# Helical packing and polar contacts on a tail assembly chaperone

A lone tryptophan marks this binding site on the tail assembly chaperone. It belongs to a hydrophobic patch, rich in methionine, that is bordered by glutamates and other polar side chains.

Target sequence: MSDQAQPTLTFNALSKLEKSAAPTPFTFGIGNKVIAFPDPLSLTPEAAEKFMAAMESSKAPTQMIRTWLTAEDADLLLSKLNMRQLGILIRQASEHYQGMLGDAGEGNASTTD

Starting minibinder, 79 residues: SESMRVLIFLTMDLPIFRMLIRLNGPDDPEARRILRRIERRAKRYLRRAARKGEDEEAARRVKALARRAREFLESRLNQ

Predicted complex (target, then binder):
């Protein structure tokens, strides 16, 4: 007996699929705090466009940190880390999320280059 | 989608590449690896976009990002 039509996919089911496919967050420990760099793919489409525009125009690690993190987390990092440390951290956070791109998008190990 | 994912990370790779060149010089091995990744992914994206007739604006952005990365490296090698 069919009671009513069901949607092919619900928001709750989509949320479970997204959660299972999402990478673990990149986190950085400093003192007693843990700062998470958000997954850029977790952004809404509008926020992703703003993120990309700001990143593309960035001329310094400080601008990249302020684009990626909350103001509070960015202020903490920028008060504690030197320029080389900021560069390493930004690269490591980016590599963390980009490592997942090769696995999900291509189905082989071409990202090892 | 796959195309948005690639666009986001290509867009991030450009400033990271420039940052590494400025901080460590044009021979920095990580910067060179990122440049190779930018160019490889851009070529793949552009081939796919041409075959499928995908968004021409996105294809222009990808082509421009790769060109800017190569030109930035070349400008630093001439210093």
């Amino acid at each position: 007996m069919s009671d009513q039509a069901q949607p092919t996919l619900t928001f709750n089911a989509l949320s479970k699929l997204e959660k299972s496919a999402a990478p673990t967050p990149f986190t950085f420990g400093i003192g007693n705090k843990v700062i998470a760099f958000p997954d850029p793919l977790s952004l809404t489409p509008e926020a992703a466009e703003k993120f990309m525009a700001a990143m593309e125009s960035s001329k310094a690690p400080t601008q990249m940190i302020r684009t990626w993190l909350t103001a509070e987390d960015a202020d903490l990092l920028l008060s504690k880390l030197n320029m080389r440390q900021l560069g390493i951290l930004i690269r490591q956070a980016s590599e963390h999320y980009q490592g997942m791109l090769g696995d999900a998008g291509e189905g082989n190990a071409s990202t090892t280059d | 989608s796959e195309s948005m994912r690639v666009l986001i990370f290509l867009t991030m790779d450009l400033p990271i590449f420039r940052m590494l060149i400025r901080l460590n010089g044009p021979d920095d091995p990580e910067a060179r690896r990122i440049l190779r990744r930018i160019e490889r992914r851009a070529k793949r994206y552009l081939r796919r976009a041409a075959r499928k007739g995908e968004d021409e604006e996105a294809a222009r952005r990808v082509k421009a990002l790769a060109r800017r990365a190569r030109e930035f490296l070349e400008s630093r090698l001439n210093q």

All structures here were computed, and every change in binding was a prediction rather than a measurement.

The starting binder laid its first helix across the patch, while its second and third helices reached the polar borders, mostly through arginines. Each design was made from the best sequence so far, called the parent sequence, and was judged against it.

## The contact face of helix 1

The F9I variant was predicted to bind less strongly. The binder's Phe9 had rested against target Leu41, Tyr97 and Gln98, whereas isoleucine kept only Gln98. A shorter, branched side chain apparently could not span the surface that the ring had covered.

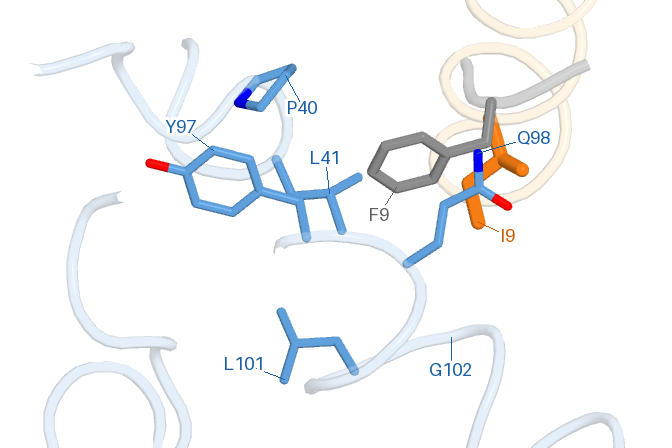
F9I is shown near target Leu41, Tyr97 and Gln98, with the old side chain gray, the new one orange and target residues blue. These views use one predicted model apiece and draw its polar contacts as dashes; a bond that most other predictions lack is treated as absent in the text.

The predicted grip of the D13Q variant loosened greatly. The binder's Asp13 had made a hydrogen bond to target Gln98, and glutamine bonded to target Ser94 instead. On binder helix 2, Arg33 lost its salt bridge to target Glu95 and Arg41 its hydrogen bond to target Gln98, suggesting that the aspartate helped organize a wider polar network.

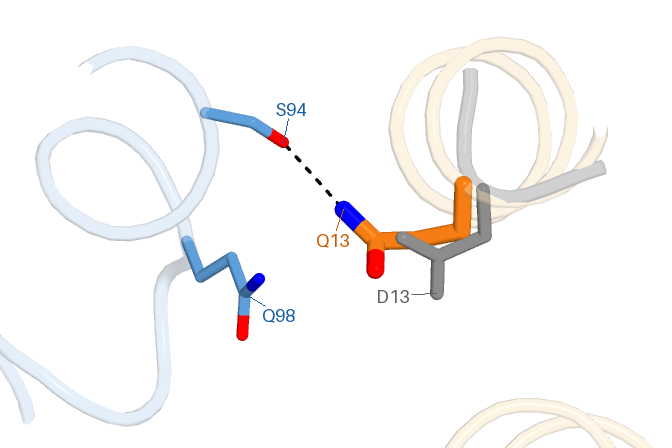
D13Q is shown with target Ser94 and Gln98.

The I8Y variant was modelled as a much weaker binder than the parent sequence. Tyrosine kept the isoleucine's contacts with target Pro40 and Met52 and added Leu41. Although some packing appeared elsewhere, binder Arg5, Met12 and Arg61 lost target Leu41, Pro40 and Glu49, respectively. The larger ring may have forced the binder to sit differently.

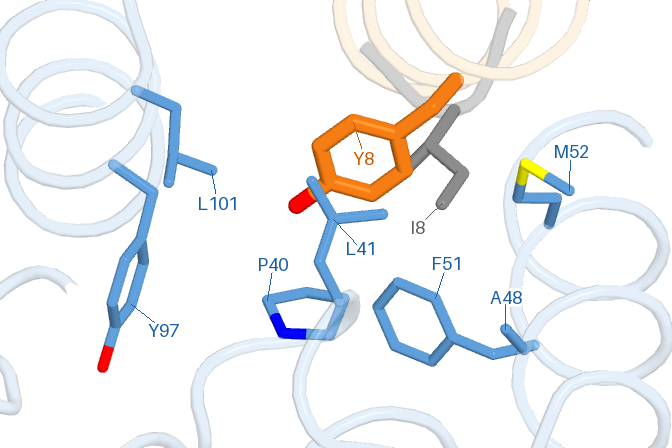
I8Y is shown among target Pro40, Leu41, Ala48, Phe51 and Met52.

## Arginines on the flanking helices

R41A, in binder helix 2, was expected to lower affinity sharply. Arg41 had hydrogen-bonded to target Gln98. The alanine variant could not be placed reliably on the target, so there were no new contacts to show whether the missing bond or the missing bulk mattered.

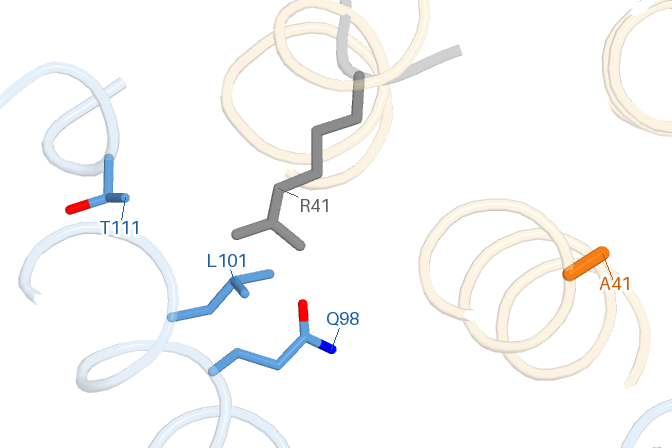
R41A is overlaid on the parent pose beside target Gln98, Leu101 and Thr111.

The computed effect of R61E, in binder helix 3, was a large reduction in binding. Arg61 had formed a salt bridge with target Glu49. Reversing the charge would plausibly turn attraction into repulsion, though the variant gave no trustworthy arrangement in which to check this.

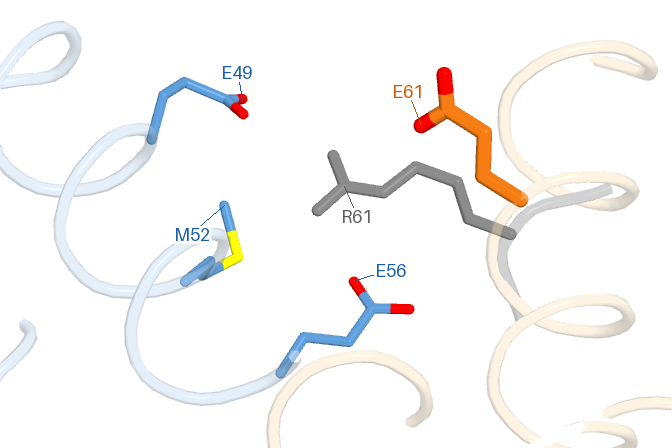
R61E is overlaid on the parent pose beside target Glu49, Met52 and Glu56.

## The periphery

The binder was altered by L23E, and its predicted grip tightened. Leu23, at the far end of binder helix 1, had only grazed target Met83, and glutamate found no stable partner. Elsewhere, binder Ile16 gained target Arg91, while binder Met19 lost target Met64. A charged group may suit this edge better than an underused leucine, but the contacts gave no clear explanation. L23E was carried forward into the parent sequence.

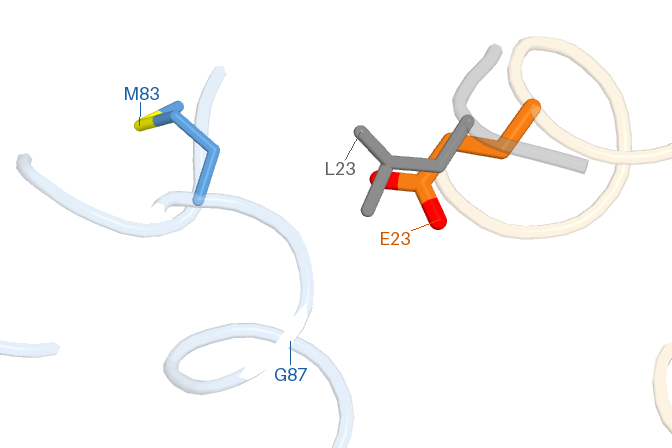
L23E is shown near target Met83 and Gly87.

The R51A variant was predicted to bind about as strongly as its parent. Neither side chain at this position on binder helix 2 engaged the target consistently, and the mutation was not kept.

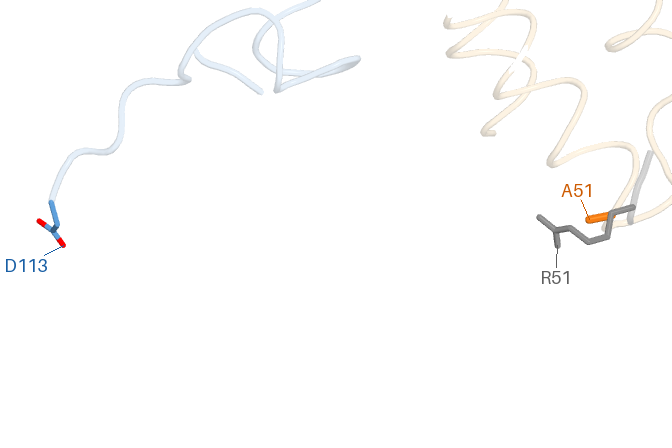
R51A is shown with target Asp113.

With R22H, the modelled grip neither tightened nor loosened appreciably. In the parent sequence, Arg22 of binder helix 1 merely brushed target Lys59, and histidine made no lasting contact. There seemed to be little to lose here, and the arginine stayed.

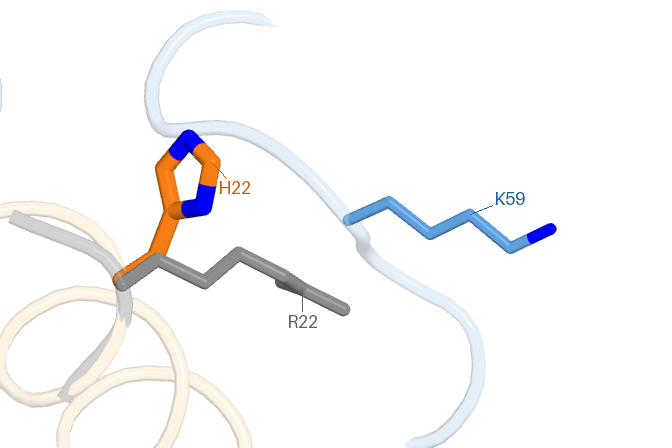
R22H is shown beside target Lys59.

## Around target Glu56 and Gln98

Compared with the parent sequence, the L65F variant was predicted to be the weaker binder. Both side chains, projecting from binder helix 3, lay against target Glu56, and binder Thr11 even gained a contact with target Met55. The contacts did not account for the loss.

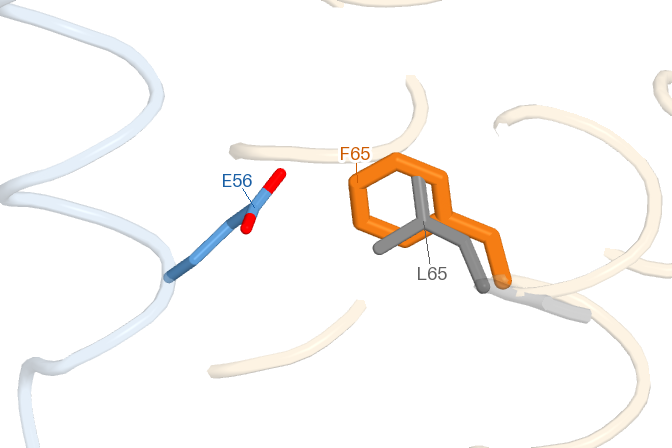
L65F is shown beside target Glu56.

D13S was expected to lower affinity severely. It removed the carboxylate through which binder helix 1 had bonded to target Gln98, and no dependable binding geometry emerged. Since neutral polar residues both longer and shorter than aspartate had fared badly, this position probably needed the negative charge, the particular reach of aspartate, or both.

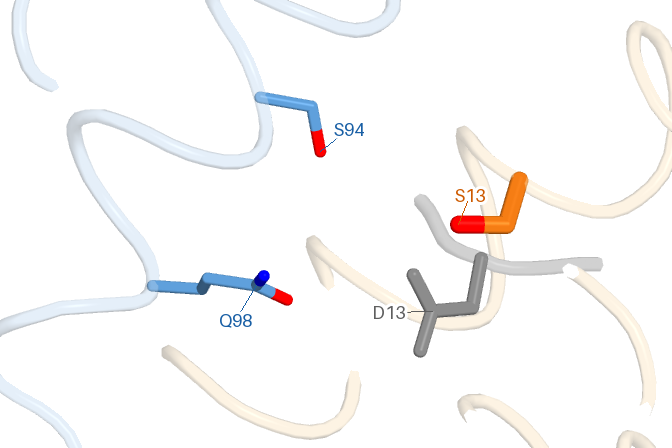
D13S is shown with target Ser94 and Gln98.

The predicted effect of T11S on binding was an improvement. Serine at this position in binder helix 1 retained threonine's contacts with target Met52 and Glu56, and binder Arg68 gained a hydrogen bond to the backbone of target Glu56. Removing a methyl group may have let the neighbouring helix settle more snugly. T11S was kept, making the parent sequence L23E+T11S.

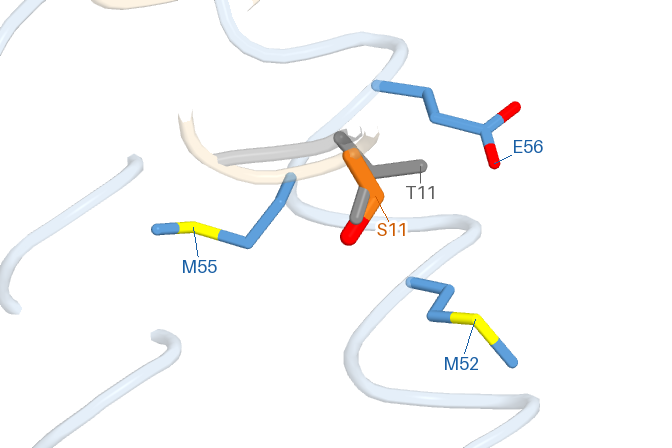
T11S is shown with target Met52, Met55 and Glu56.

The R41M mutation left the binder's computed grip much as it was. Methionine gave up the arginine's hydrogen bond and only skimmed target Gln98, with some repacking around binder Ile16 and Met19. Set beside the alanine result, admittedly from an earlier parent, this suggested that a long side chain mattered more than the charge or the bond. The parent sequence kept Arg41.

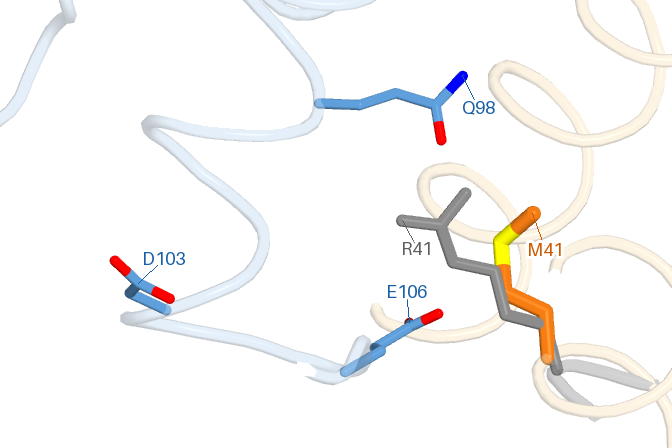
R41M is shown with target Gln98, Asp103 and Glu106.

## The methionine patch and its acidic borders

The P15V variant was expected to bind less strongly. Pro15, in binder helix 1, had nestled against target Met55 and Met64, and valine kept both while adding Ala60. However, binder Ser11 traded target Met52 and Glu56 for Met55, and binder Ile8 lost target Leu41. Proline often bends a helix, and replacing it may have changed how this one followed the surface.

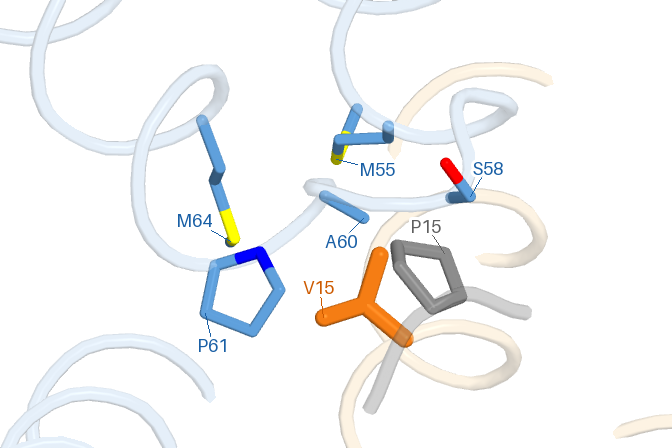
P15V is shown with target Met55, Ala60, Pro61 and Met64.

The modelled grip of the P15I variant loosened greatly. Isoleucine touched target Pro61 as well as Met55 and Met64, but binder Ile8 and Ser11 suffered the same losses as with valine, and new packing elsewhere did not compensate. The larger side chain carried the larger penalty, consistent with a site that suited proline's compact shape.

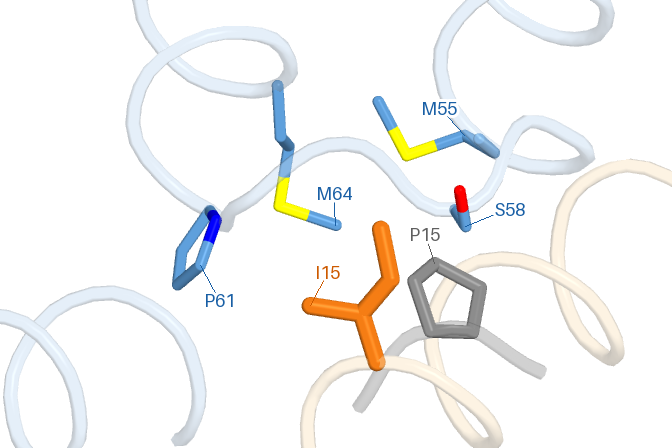
P15I is shown with target Met55, Ser58, Pro61 and Met64.

The R37H design was predicted to bind neither more nor less strongly than the parent sequence. On binder helix 2, the arginine's salt bridge to target Glu95 gave way to a hydrogen bond with target Gln98 and packing against target Met100. These interactions seemed roughly to balance, and the mutation was not adopted.

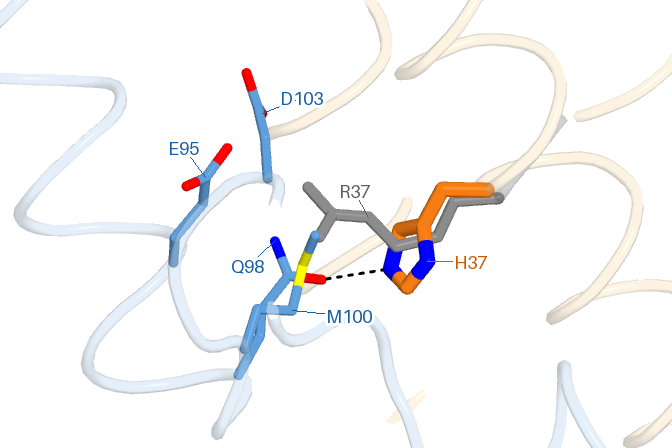
R37H is shown with target Glu95, Gln98 and Met100.

S11D was expected to lower affinity steeply. Serine had lain against target Met52 and Glu56. Aspartate still touched Met52 but put its negative charge close to Glu56, and binder Arg68 lost its hydrogen bond to that residue's backbone. Repulsion was the likely cause, at a position that seemed best served by a small, neutral side chain.

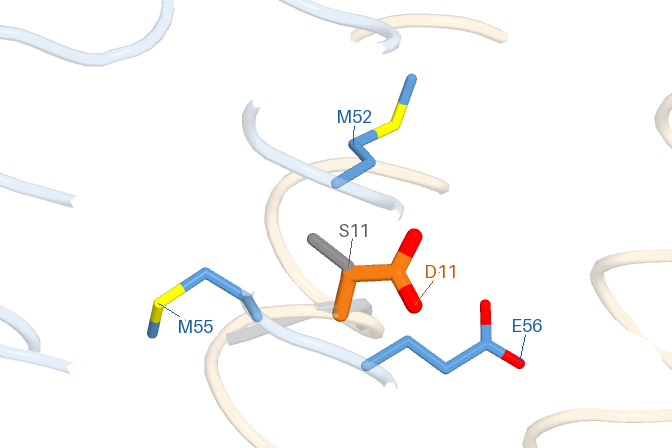
S11D is shown with target Met52, Met55 and Glu56.

## Beside target Pro40 and Trp68

The computed effect of I8E was a reduction in binding. In the parent sequence, binder Ile8 touched target Pro40, Leu41 and Met52, and glutamate exchanged Pro40 for Ala48. Stripping water from a carboxylate among these nonpolar residues was presumably costly. Together with the tyrosine result, this pointed to a need for a hydrophobic side chain of moderate size.

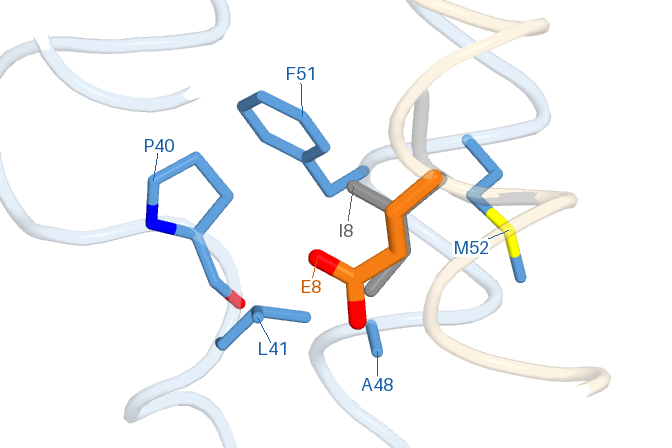
I8E is shown among target Pro40, Leu41, Ala48 and Met52.

When the binder was altered by M12I, its predicted grip stayed about the same. Met12 had reached from helix 1 to target Pro40, Phe51, Trp68 and Ser94, while isoleucine held only Phe51 and Trp68. Hydrophobic contact with the aromatic rings may have been sufficient. Methionine was retained.

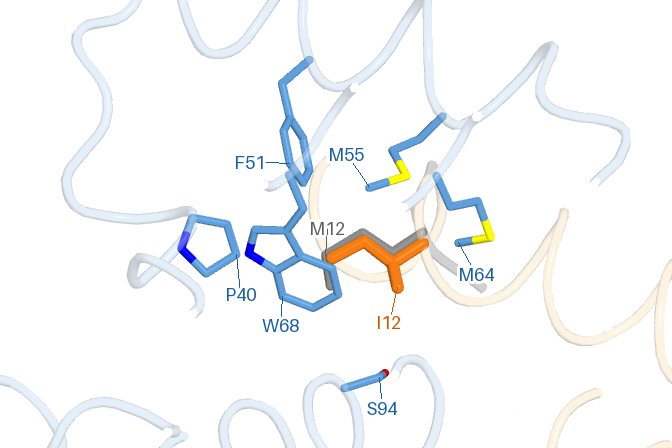
M12I is shown with target Pro40, Phe51, Trp68 and Ser94.

## The interface as a whole

The best design was L23E+T11S, which was predicted to bind far better than the starting sequence.

Final sequence: SESMRVLIFLSMDLPIFRMLIRENGPDDPEARRILRRIERRAKRYLRRAARKGEDEEAARRVKALARRAREFLESRLNQ

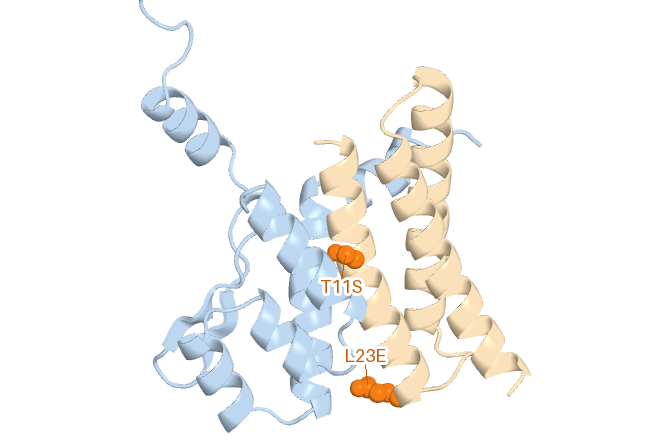
The final complex is shown with the target pale blue, the binder pale orange and the side chains of L23E+T11S as orange spheres.

The predictions favored a binder whose first helix carried the hydrophobic contact. That meant a medium aliphatic residue at position 8 against target Pro40, Leu41 and Met52, phenylalanine at 9 reaching target Leu41 and Tyr97, methionine or isoleucine at 12 against target Phe51 and Trp68, and proline at 15 against target Met55 and Met64. Small, neutral serine did best at position 11, and glutamate was preferred to leucine at the peripheral position 23.

Around that core, they favored binder Asp13 facing target Gln98, a long side chain at binder position 41, and binder Arg61 opposite target Glu49. Binder Arg68 held target Glu56 in the models, although it was never varied. Binder positions 22, 37 and 51 each tolerated the replacement tried.

The changes to avoid in the binder, on these predictions, were acids facing target Glu49 or Glu56, an acid or a bulky ring at position 8, loss of the ring at 9, neutral substitutes for Asp13, branched substitutes for Pro15, truncation at 41 and phenylalanine in place of Leu65.